User: A methionine lies amid a hydrophobic patch on my target, a retrotransposon Copia-like N-terminal domain-containing protein from Pentapetalae. I have a 90-residue minibinder for that site.

Target: MQQLLPLVCHLWSLLSPILIGTNFSEWKEKVAFTLGVLDLDLALREEEPSQLTNDSTEEEKAFHKAWEKANRLSIMFLRMTIARNIKTSLPVAEKVKAYLAAIKERFKTADKFLAGKLMADLTTMKHDGTRSMHEHCIEMTNLAAKLKGLGMSVDDSFLVQFILNSLPPQYGPFQINYNAIVEKWTSIELANKLVQEESRLGREGIKVAHYVQGAGPKAAK

Starting binder: SPPEEVVRKAVELYELVRRKKASSDPGERQELIRQGLVVAQQIMALVDDQQRRFFLFLFSVYNGVDVPFLIEPQSEDELNQVALRVLEHN

Backbone model:
């Protein structure tokens, strides 16, 4: 087997976003993945080693050298992925951990506002029929995923409840049935069942045949 | 975006580098370096300046070449020289 890891890392890196004012969460996730795959995350995982002495072991010398290299290269990596106008507003840092912390702090207010908006969207969203049930559940799952990227992890059991709360009245019997069963569904299982229920409700509407339009019986002539 | 064409060319580039590293024939090594440069230039033609610098940074890291000046925009000639330095390494 060829070395597939460098290839996968290269693919991901070419798709890495440049940090701008609106994409910190996406940037952060991509950067963390890429640094890990490049084996450049050592200086983020471990503290700077103690200064070498005449009594330092070969293992201590090797770790110090590896840490210094990872620190320098990861700083270069971060700086290459940041838009110039943002880069000029960031402090100079000699340690990548401090540099990343400064970037996170710079965007903390924007993240707080976005997280509030996404949580409001997730908790108040309603399925109004303009999209399929499948697309609706994907959208809600994506909101939860975005919240997780902002540090607001939404447990799957809460996502299930948010999806159930989003359903229009014709799904009332479905919700009653769900509440009566002991089995706990994942959000994926729920979505699949809702797509099936959407199809069933559509067939019932077809079998009922028609809906009297307007209030008057005038069309009956 | 067209990441698929960039991906295919990156695969080709790393295969050329692998073959070069496996070859002991100086003539074959030089031909593989030449082919690698052509593919690297093709990748750089498909992407913007930030992506070119990022590509070369990663290409350098995978091949153990230290290239300190990719943070700021570089001329086309400078980027080609970085690619060639990486390909000639080893």
């Amino acid at each position: 087997m060829q070395q597939l890891l460098p290839l996968v890392c290269h693919l991901w890196s070419l798709l890495s976003p440049i940090l701008i004012g609106t994409n910190f969460s996406e940037w952060k996730e991509k950067v963390a993945f890429t640094l890990g795959v490049l084996d450049l995350d050592l200086a983020l995982r471990e503290e700077e080693p103690s200064q070498l002495t005449n009594d330092s072991t070969e293992e201590e010398k090797a770790f110090h050298k590896a840490w210094e290299k990872a620190n320098r290269l990861s700083i270069m990596f971060l700086r290459m992925t940041i838009a110039r106008n943002i880069k000029t507003s960031l402090p100079v840092a000699e340690k990548v951990k401090a540099y990343l912390a400064a970037i996170k702090e710079r965007f903390k207010t924007a993240d707080k506002f976005l997280a509030g908006k996404l949580m409001a969207d997730l908790t108040t969203m309603k399925h109004d029929g303009t999209r399929s049930m499948h697309e609706h559940c994907i959208e809600m799952t994506n909101l939860a995923a975005k919240l997780k990227g902002l540090g607001m992890s939404v447990d799957d059991s809460f996502l299930v409840q948010f999806i159930l709360n989003s359903l229009p009245p014709q799904y009332g019997p479905f919700q009653i049935n769900y509440n009566a069963i002991v089995e706990k569904w994942t959000s994926i299982e729920l979505a699949n069942k809702l797509v099936q229920e959407e199809s069933r409700l559509g067939r019932e509407g077809i079998k009922v045949a028609h809906y009297v339009q307007g209030a008057g019986p005038k069309a009956a002539k | 975006s067209p990441p698929e064409e960039v991906v295919r060319k990156a695969v080709e580039l790393y295969e050329l580098v692998r073959r070069k590293k496996a070859s002991s024939d100086p003539g074959e090594r030089q031909e593989l370096i030449r082919q690698g440069l052509v593919v690297a230039q093709q990748i750089m033609a498909l992407v913007d300046d930030q992506q070119r610098r990022f590509f070369l940074f990663l290409f350098s890291v995978y091949n153990g070449v230290d290239v300190p000046f990719l943070i700021e925009p570089q001329s086309e000639d400078e980027l080609n020289q970085v690619a060639l330095r990486v390909l000639e390494h080893n």

How do they fit together?

Advisor: Every structure and binding effect here, however plausible, is computed rather than measured. That methionine, target Met80, meets Gln50, Phe54 and Phe57 of binder helix 3, while helix 1 rests against target Leu11, Leu14 and Leu15. Each round is compared with the parent sequence, meaning the best design so far.

User: What does F57L do?

Advisor: It is predicted to impair binding. Binder Phe57 lies against target Met76, Phe77 and Met80, and with leucine the complex cannot be modelled reliably. The smaller side chain probably covers this patch less well, so Phe57 stays.

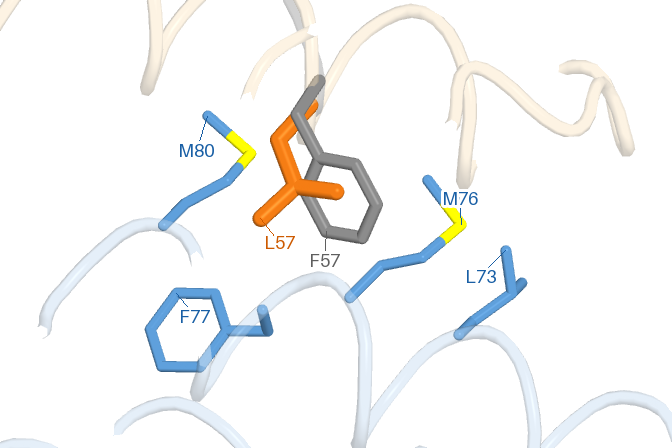
F57L, with the old side chain gray, the new one orange, and target Leu73, Met76, Phe77 and Met80 blue. Throughout, dashed lines are the polar contacts of just the one model drawn; a bond that most other predictions lack is treated as absent in the text.

User: And V7L+Q50R?

Advisor: Predicted affinity is lower, and the pair is dropped. In the parent sequence, Val7 on helix 1 touches target Leu11, while Gln50 meets target Ile18 and hydrogen-bonds to the Met80 backbone. The variant has no dependable placement, so neither swap can be singled out.

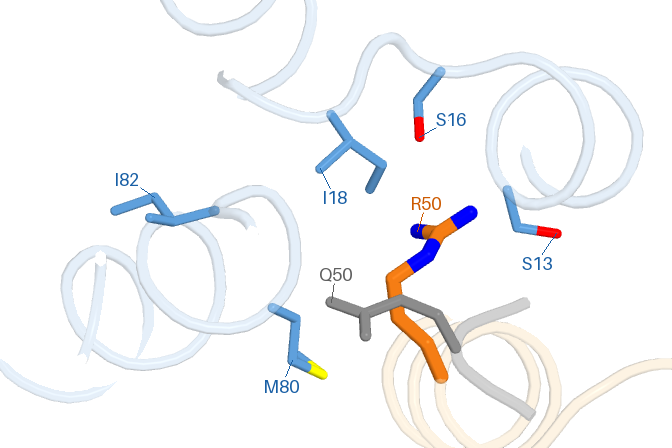
Q50R beside target Ser13, Ser16, Ile18, Met80 and Ile82.

User: How about F54W+Y62M, both on helix 3?

Advisor: This is expected to be a weaker binder and is set aside. Binder Phe54 sits among target Ser13, Phe77, Met80 and Thr81, and Tyr62 touches target Pro6. Tryptophan may be too bulky, but the new arrangement is uncertain and the swaps come together.

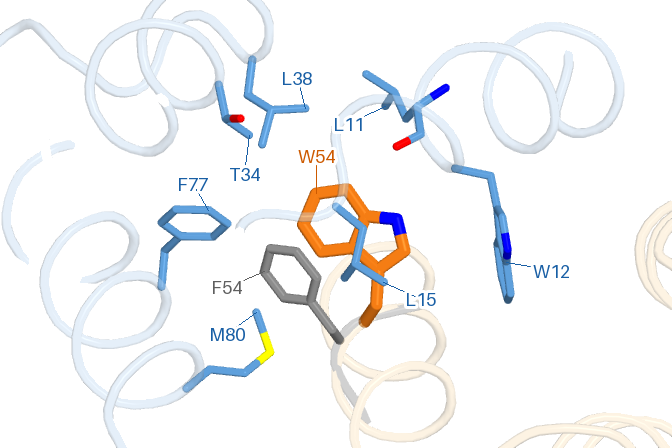
F54W with target Leu11, Trp12, Leu15, Phe77 and Met80.

User: What about F55Y+F57W on the same helix?

Advisor: The pair is computed to be unfavorable, so the parent sequence stands. Binder Phe55 only grazes target His10 and Leu14, whereas Phe57 covers the patch around target Met80. No clear binding mode emerges afterward. The added hydroxyl or the larger ring could be responsible.

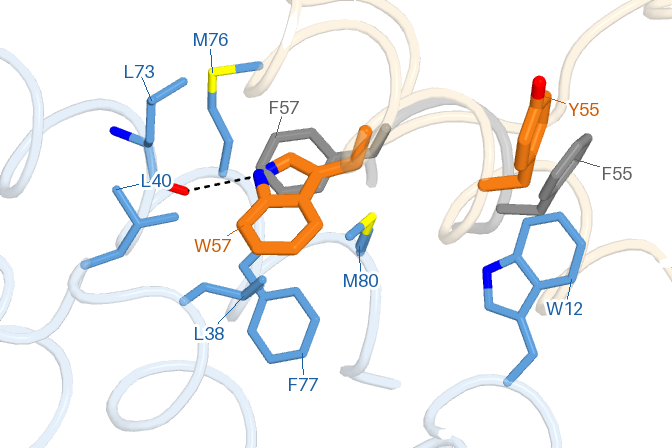
F55Y+F57W with target Trp12, Leu38, Met76, Phe77 and Met80.

User: What happens with V11I on helix 1?

Advisor: Predicted affinity is about the same, and Val11 stays. The valine brushes target Leu7 and isoleucine finds no lasting partner, so the extra carbon seems to add nothing.

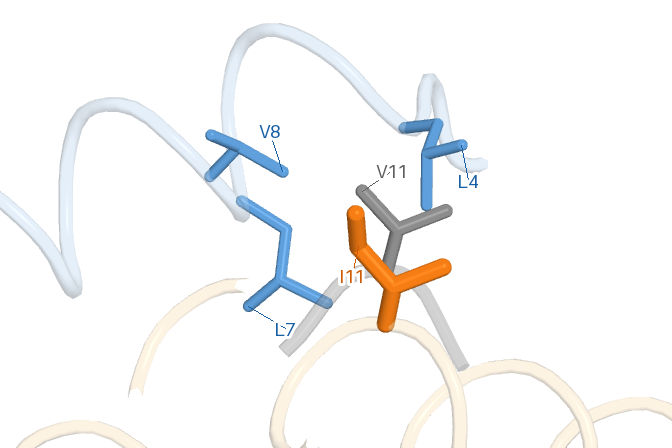
V11I near target Leu4, Leu7 and Val8.

User: And V7D?

Advisor: This swap is predicted to boost binding and enters the parent sequence. Where valine touched target Leu11, Asp7 meets target Val8 and hydrogen-bonds to Trp12. The binder shifts, bringing its Val6 onto target Trp12, Tyr14 onto target Leu5 and Phe54 onto target Leu15, while its Leu58 leaves target Ser13. A carboxylate can accept hydrogen bonds, unlike valine's side chain, which may favor this new seating.

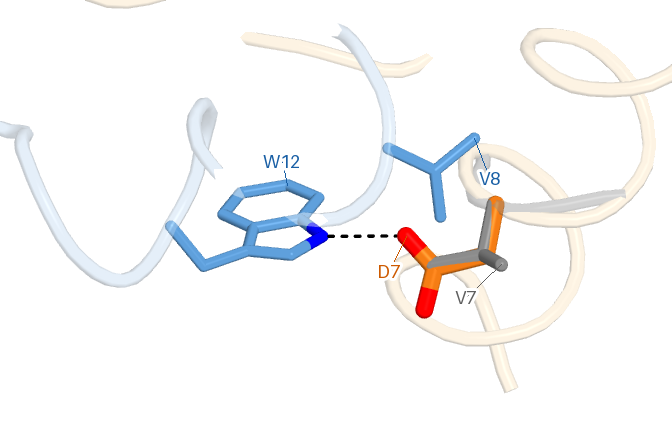
V7D with target Val8 and Trp12, the old binder laid onto the new pose.

User: From there, what does D7N+Q50M do?

Advisor: It is predicted to diminish binding and is not kept. Binder Asn7 trades target Val8 for Cys9 and His10, and hydrogen-bonds to the backbone of Cys9, Leu11 and Trp12. Binder Met50 keeps target Ile18 but loses glutamine's bond to the Ser16 backbone and its contact with Leu15, which binder Gln51 picks up. Losing that bond or aspartate's charge might outweigh the gains.

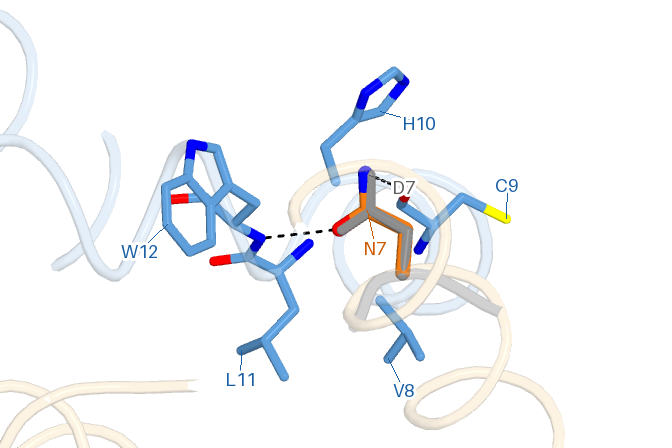
D7N with target Val8 through Trp12, the old binder overlaid on the new pose.

User: How does F54I fare?

Advisor: Predicted affinity is higher, and Ile54 is carried forward. Phenylalanine touched target Leu11, Leu14, Leu15 and Phe77; isoleucine keeps Leu15 and reaches Met80 and Thr81. Binder Gln51 gains target Leu15 and binder Val61 gains target Leu40, although binder Asp66 loses its salt bridge to target Arg72. The compact, branched side chain may let helix 3 settle more snugly.

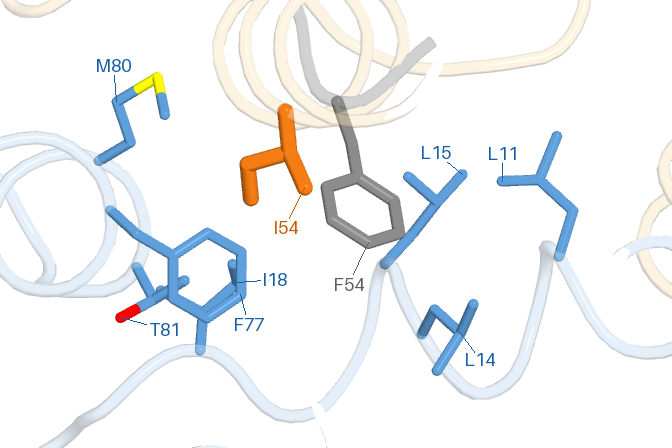
F54I among target Leu11, Leu14, Leu15, Phe77, Met80 and Thr81.

User: What about Q81R on helix 4?

Advisor: It is computed to be neutral, so Gln81 remains. Neither side chain holds a contact with the target. A close approach of like charges, binder Arg53 and target Arg84, disappears without evident benefit.

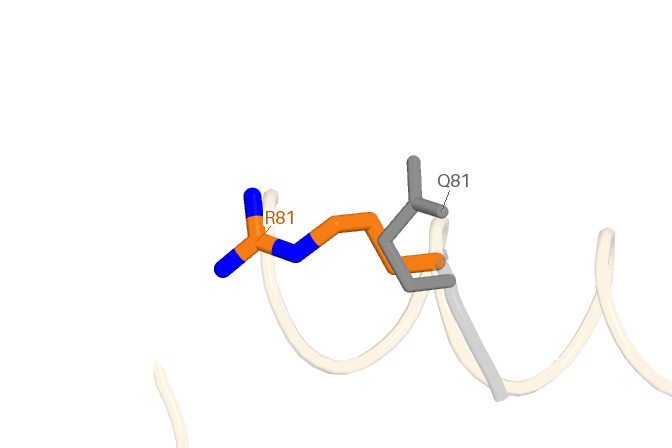
Q81R, with no target residue close enough to draw.

User: And V61W on helix 3?

Advisor: This is expected to be a far weaker binder, so Val61 stays. Valine rests on target Leu38 and Leu40. Tryptophan keeps both, reaches Lys69 and Leu73, and hydrogen-bonds to the Leu38 backbone. Those contacts do not explain the drop, though fitting so large a ring may strain the interface.

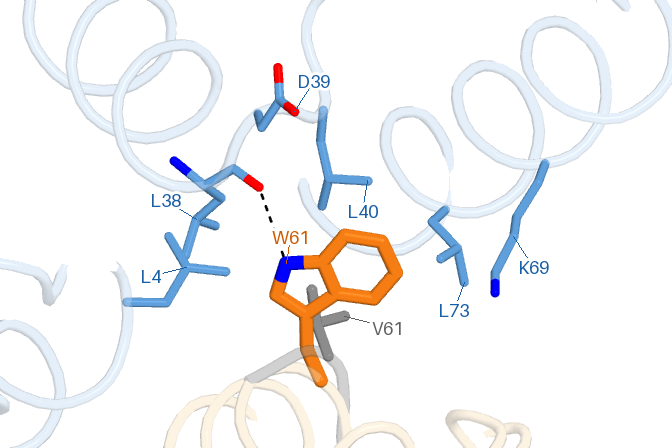
V61W with target Leu38, Leu40, Lys69 and Leu73.

User: What does A10I on helix 1 do?

Advisor: It is predicted to impair binding and is dropped. Binder Ala10 tucks against target Val8 and Leu11, but isoleucine makes no stable contact. Binder Val6 also loses target Leu11, and Asp7 loses target Cys9 and His10, suggesting that the extra bulk pushes helix 1 away.

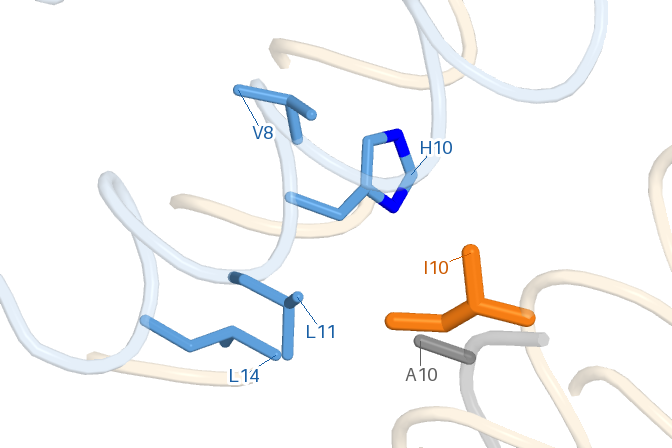
A10I near target Val8, His10, Leu11 and Leu14.

User: And L58G on helix 3?

Advisor: Predicted affinity is lower, so Leu58 stays. Leucine lies against target Leu14 and Leu38, whereas glycine merely skims Leu11. The same Val6 and Asp7 contacts vanish as in the previous round. Glycine probably leaves a hollow and may loosen the helix.

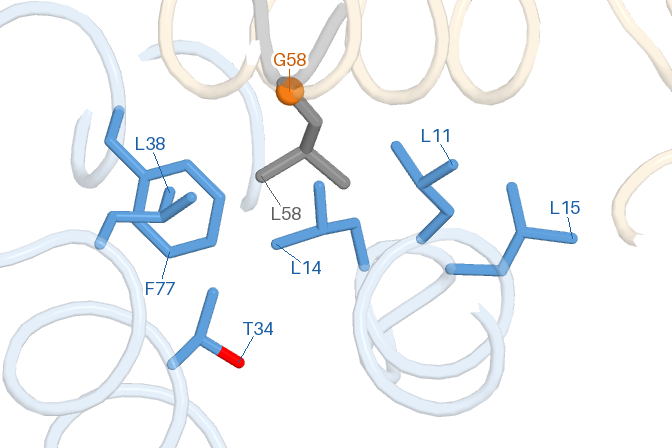
L58G with target Leu11, Leu14, Leu15, Leu38 and Phe77.

User: What comes of Y62M+I71E?

Advisor: The pair is predicted to improve binding, and both swaps join the parent sequence. Binder Tyr62 touched target Leu4; the flexible Met62 also reaches Leu7 and Leu38. In the binder's loop, Glu71 keeps isoleucine's contacts with target Met76 and Arg79, adding a salt bridge to Arg79 and a backbone hydrogen bond to Lys87. Either swap could carry the gain, and Y62M's earlier showing with F54W does not separate them.

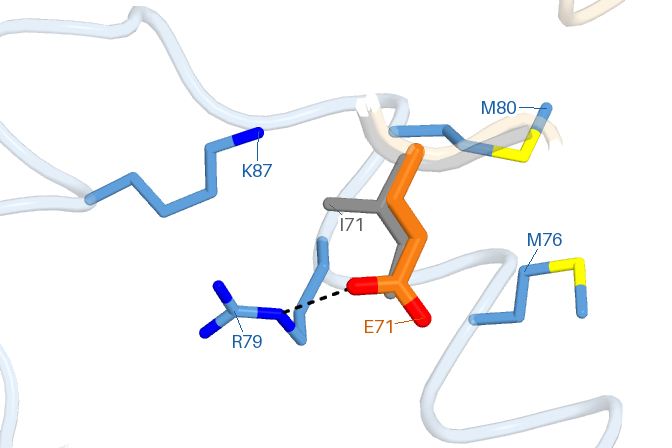
I71E beside target Met76, Arg79, Met80 and Lys87.

User: How about E72R in that loop?

Advisor: It is computed to be unfavorable, and Glu72 remains. Glutamate lightly touches target Lys87, arginine has no steady partner, and binder Glu71 loses target Met76. A positive charge may be unwelcome near target Lys87 and Arg79.

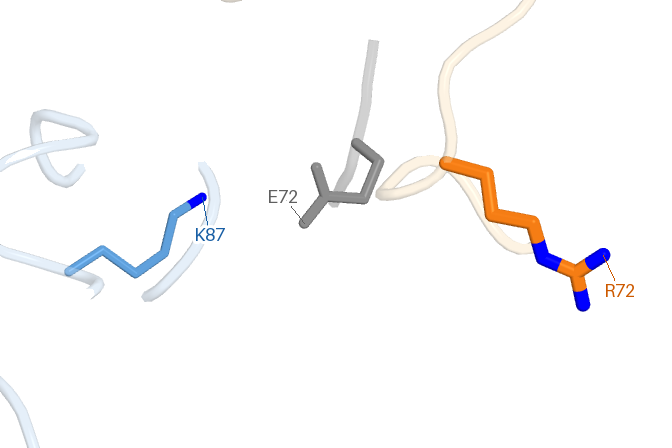
E72R with target Lys87.

User: And V6F+V67Y?

Advisor: Together they are predicted to diminish binding, and neither is kept. On helix 1, Phe6 adds target Leu15 to valine's Leu11 and Trp12. In the loop, Tyr67 gives up target Leu73 and Met76 for Met80. Binder Asp7, Val11 and Met62 gain contacts, but Ala10, Phe57 and Leu70 lose target Val8, Met76 and Met80, respectively. The larger rings may displace their neighbors.

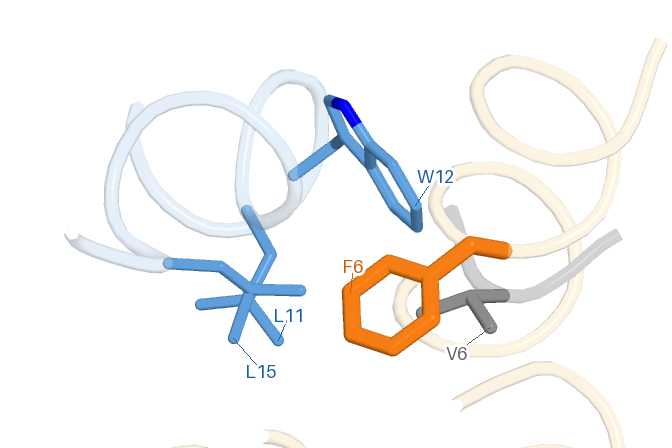
V6F with target Leu11, Trp12 and Leu15.

User: What about A10M+L70F?

Advisor: Predicted affinity is much lower, so the parent sequence stands. Binder Met10 loses alanine's fit against target Val8 and Leu11 and only grazes Cys9, while loop position 70 touches target Met80 either way. Binder Asp7 trades its bond to the target Leu11 backbone for one to Ser13. Binder Gln51 and Ile54 gain target Trp12 as Pro3 loses it, and Val6 leaves target Leu11. Crowding at position 10 would agree with A10I, but L70F may contribute.

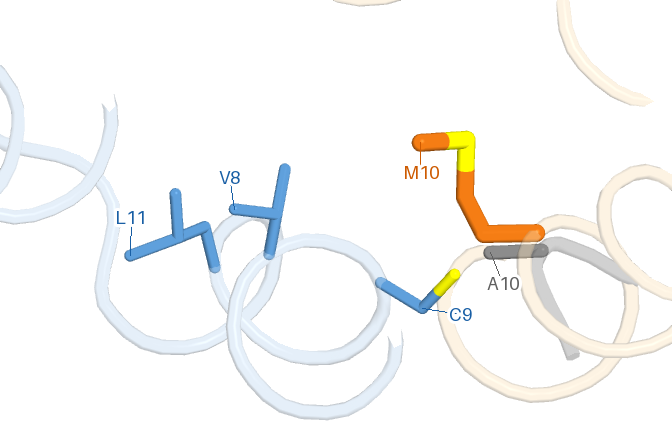
A10M near target Val8, Cys9 and Leu11.

User: Which design ranks best overall?

Advisor: The one carrying V7D+F54I+Y62M+I71E. It is expected to be a far stronger binder than the start, and its interface is modelled with confidence.

Its sequence: SPPEEVDRKAVELYELVRRKKASSDPGERQELIRQGLVVAQQIMALVDDQQRRIFLFLFSVMNGVDVPFLEEPQSEDELNQVALRVLEHN

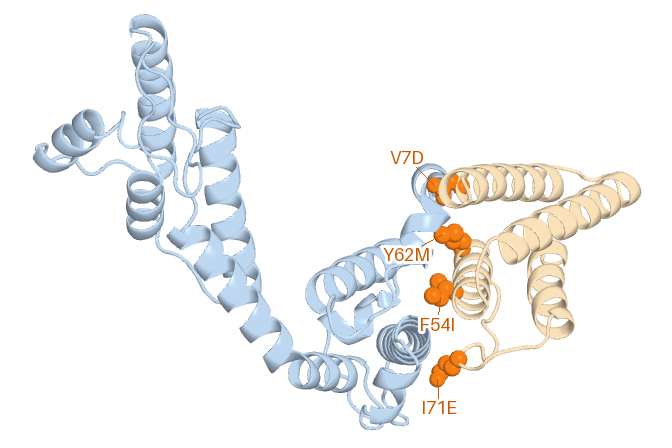
The whole final complex, with the target pale blue, the binder pale orange and side chains that differ from the start as orange spheres.

User: So what does this target want from a binder?

Advisor: The predictions favor a closely fitted hydrophobic face on helix 3. That means Phe57 over target Met76, Phe77 and Met80, a compact Ile54 against target Leu15, Met80 and Thr81, Leu58 on target Leu14, and a small Val61 beside target Leu38 and Leu40. Helix 1 does best with a tiny Ala10 facing target Val8 and Leu11.

Around that face they favor polar partners: Asp7 for the backbone of target Leu11 and Trp12, and probably Gln50 for the backbone of target Met80 and Ile82. A flexible Met62 among the target's leucines and an acidic Glu71 at target Arg79 are supported only as a pair.

They disfavor extra bulk at binder positions 10 and 61, leucine at 57, glycine at 58 and arginine at 72. Tryptophan at 54 or 57 is also suspect, though each appears only alongside another swap.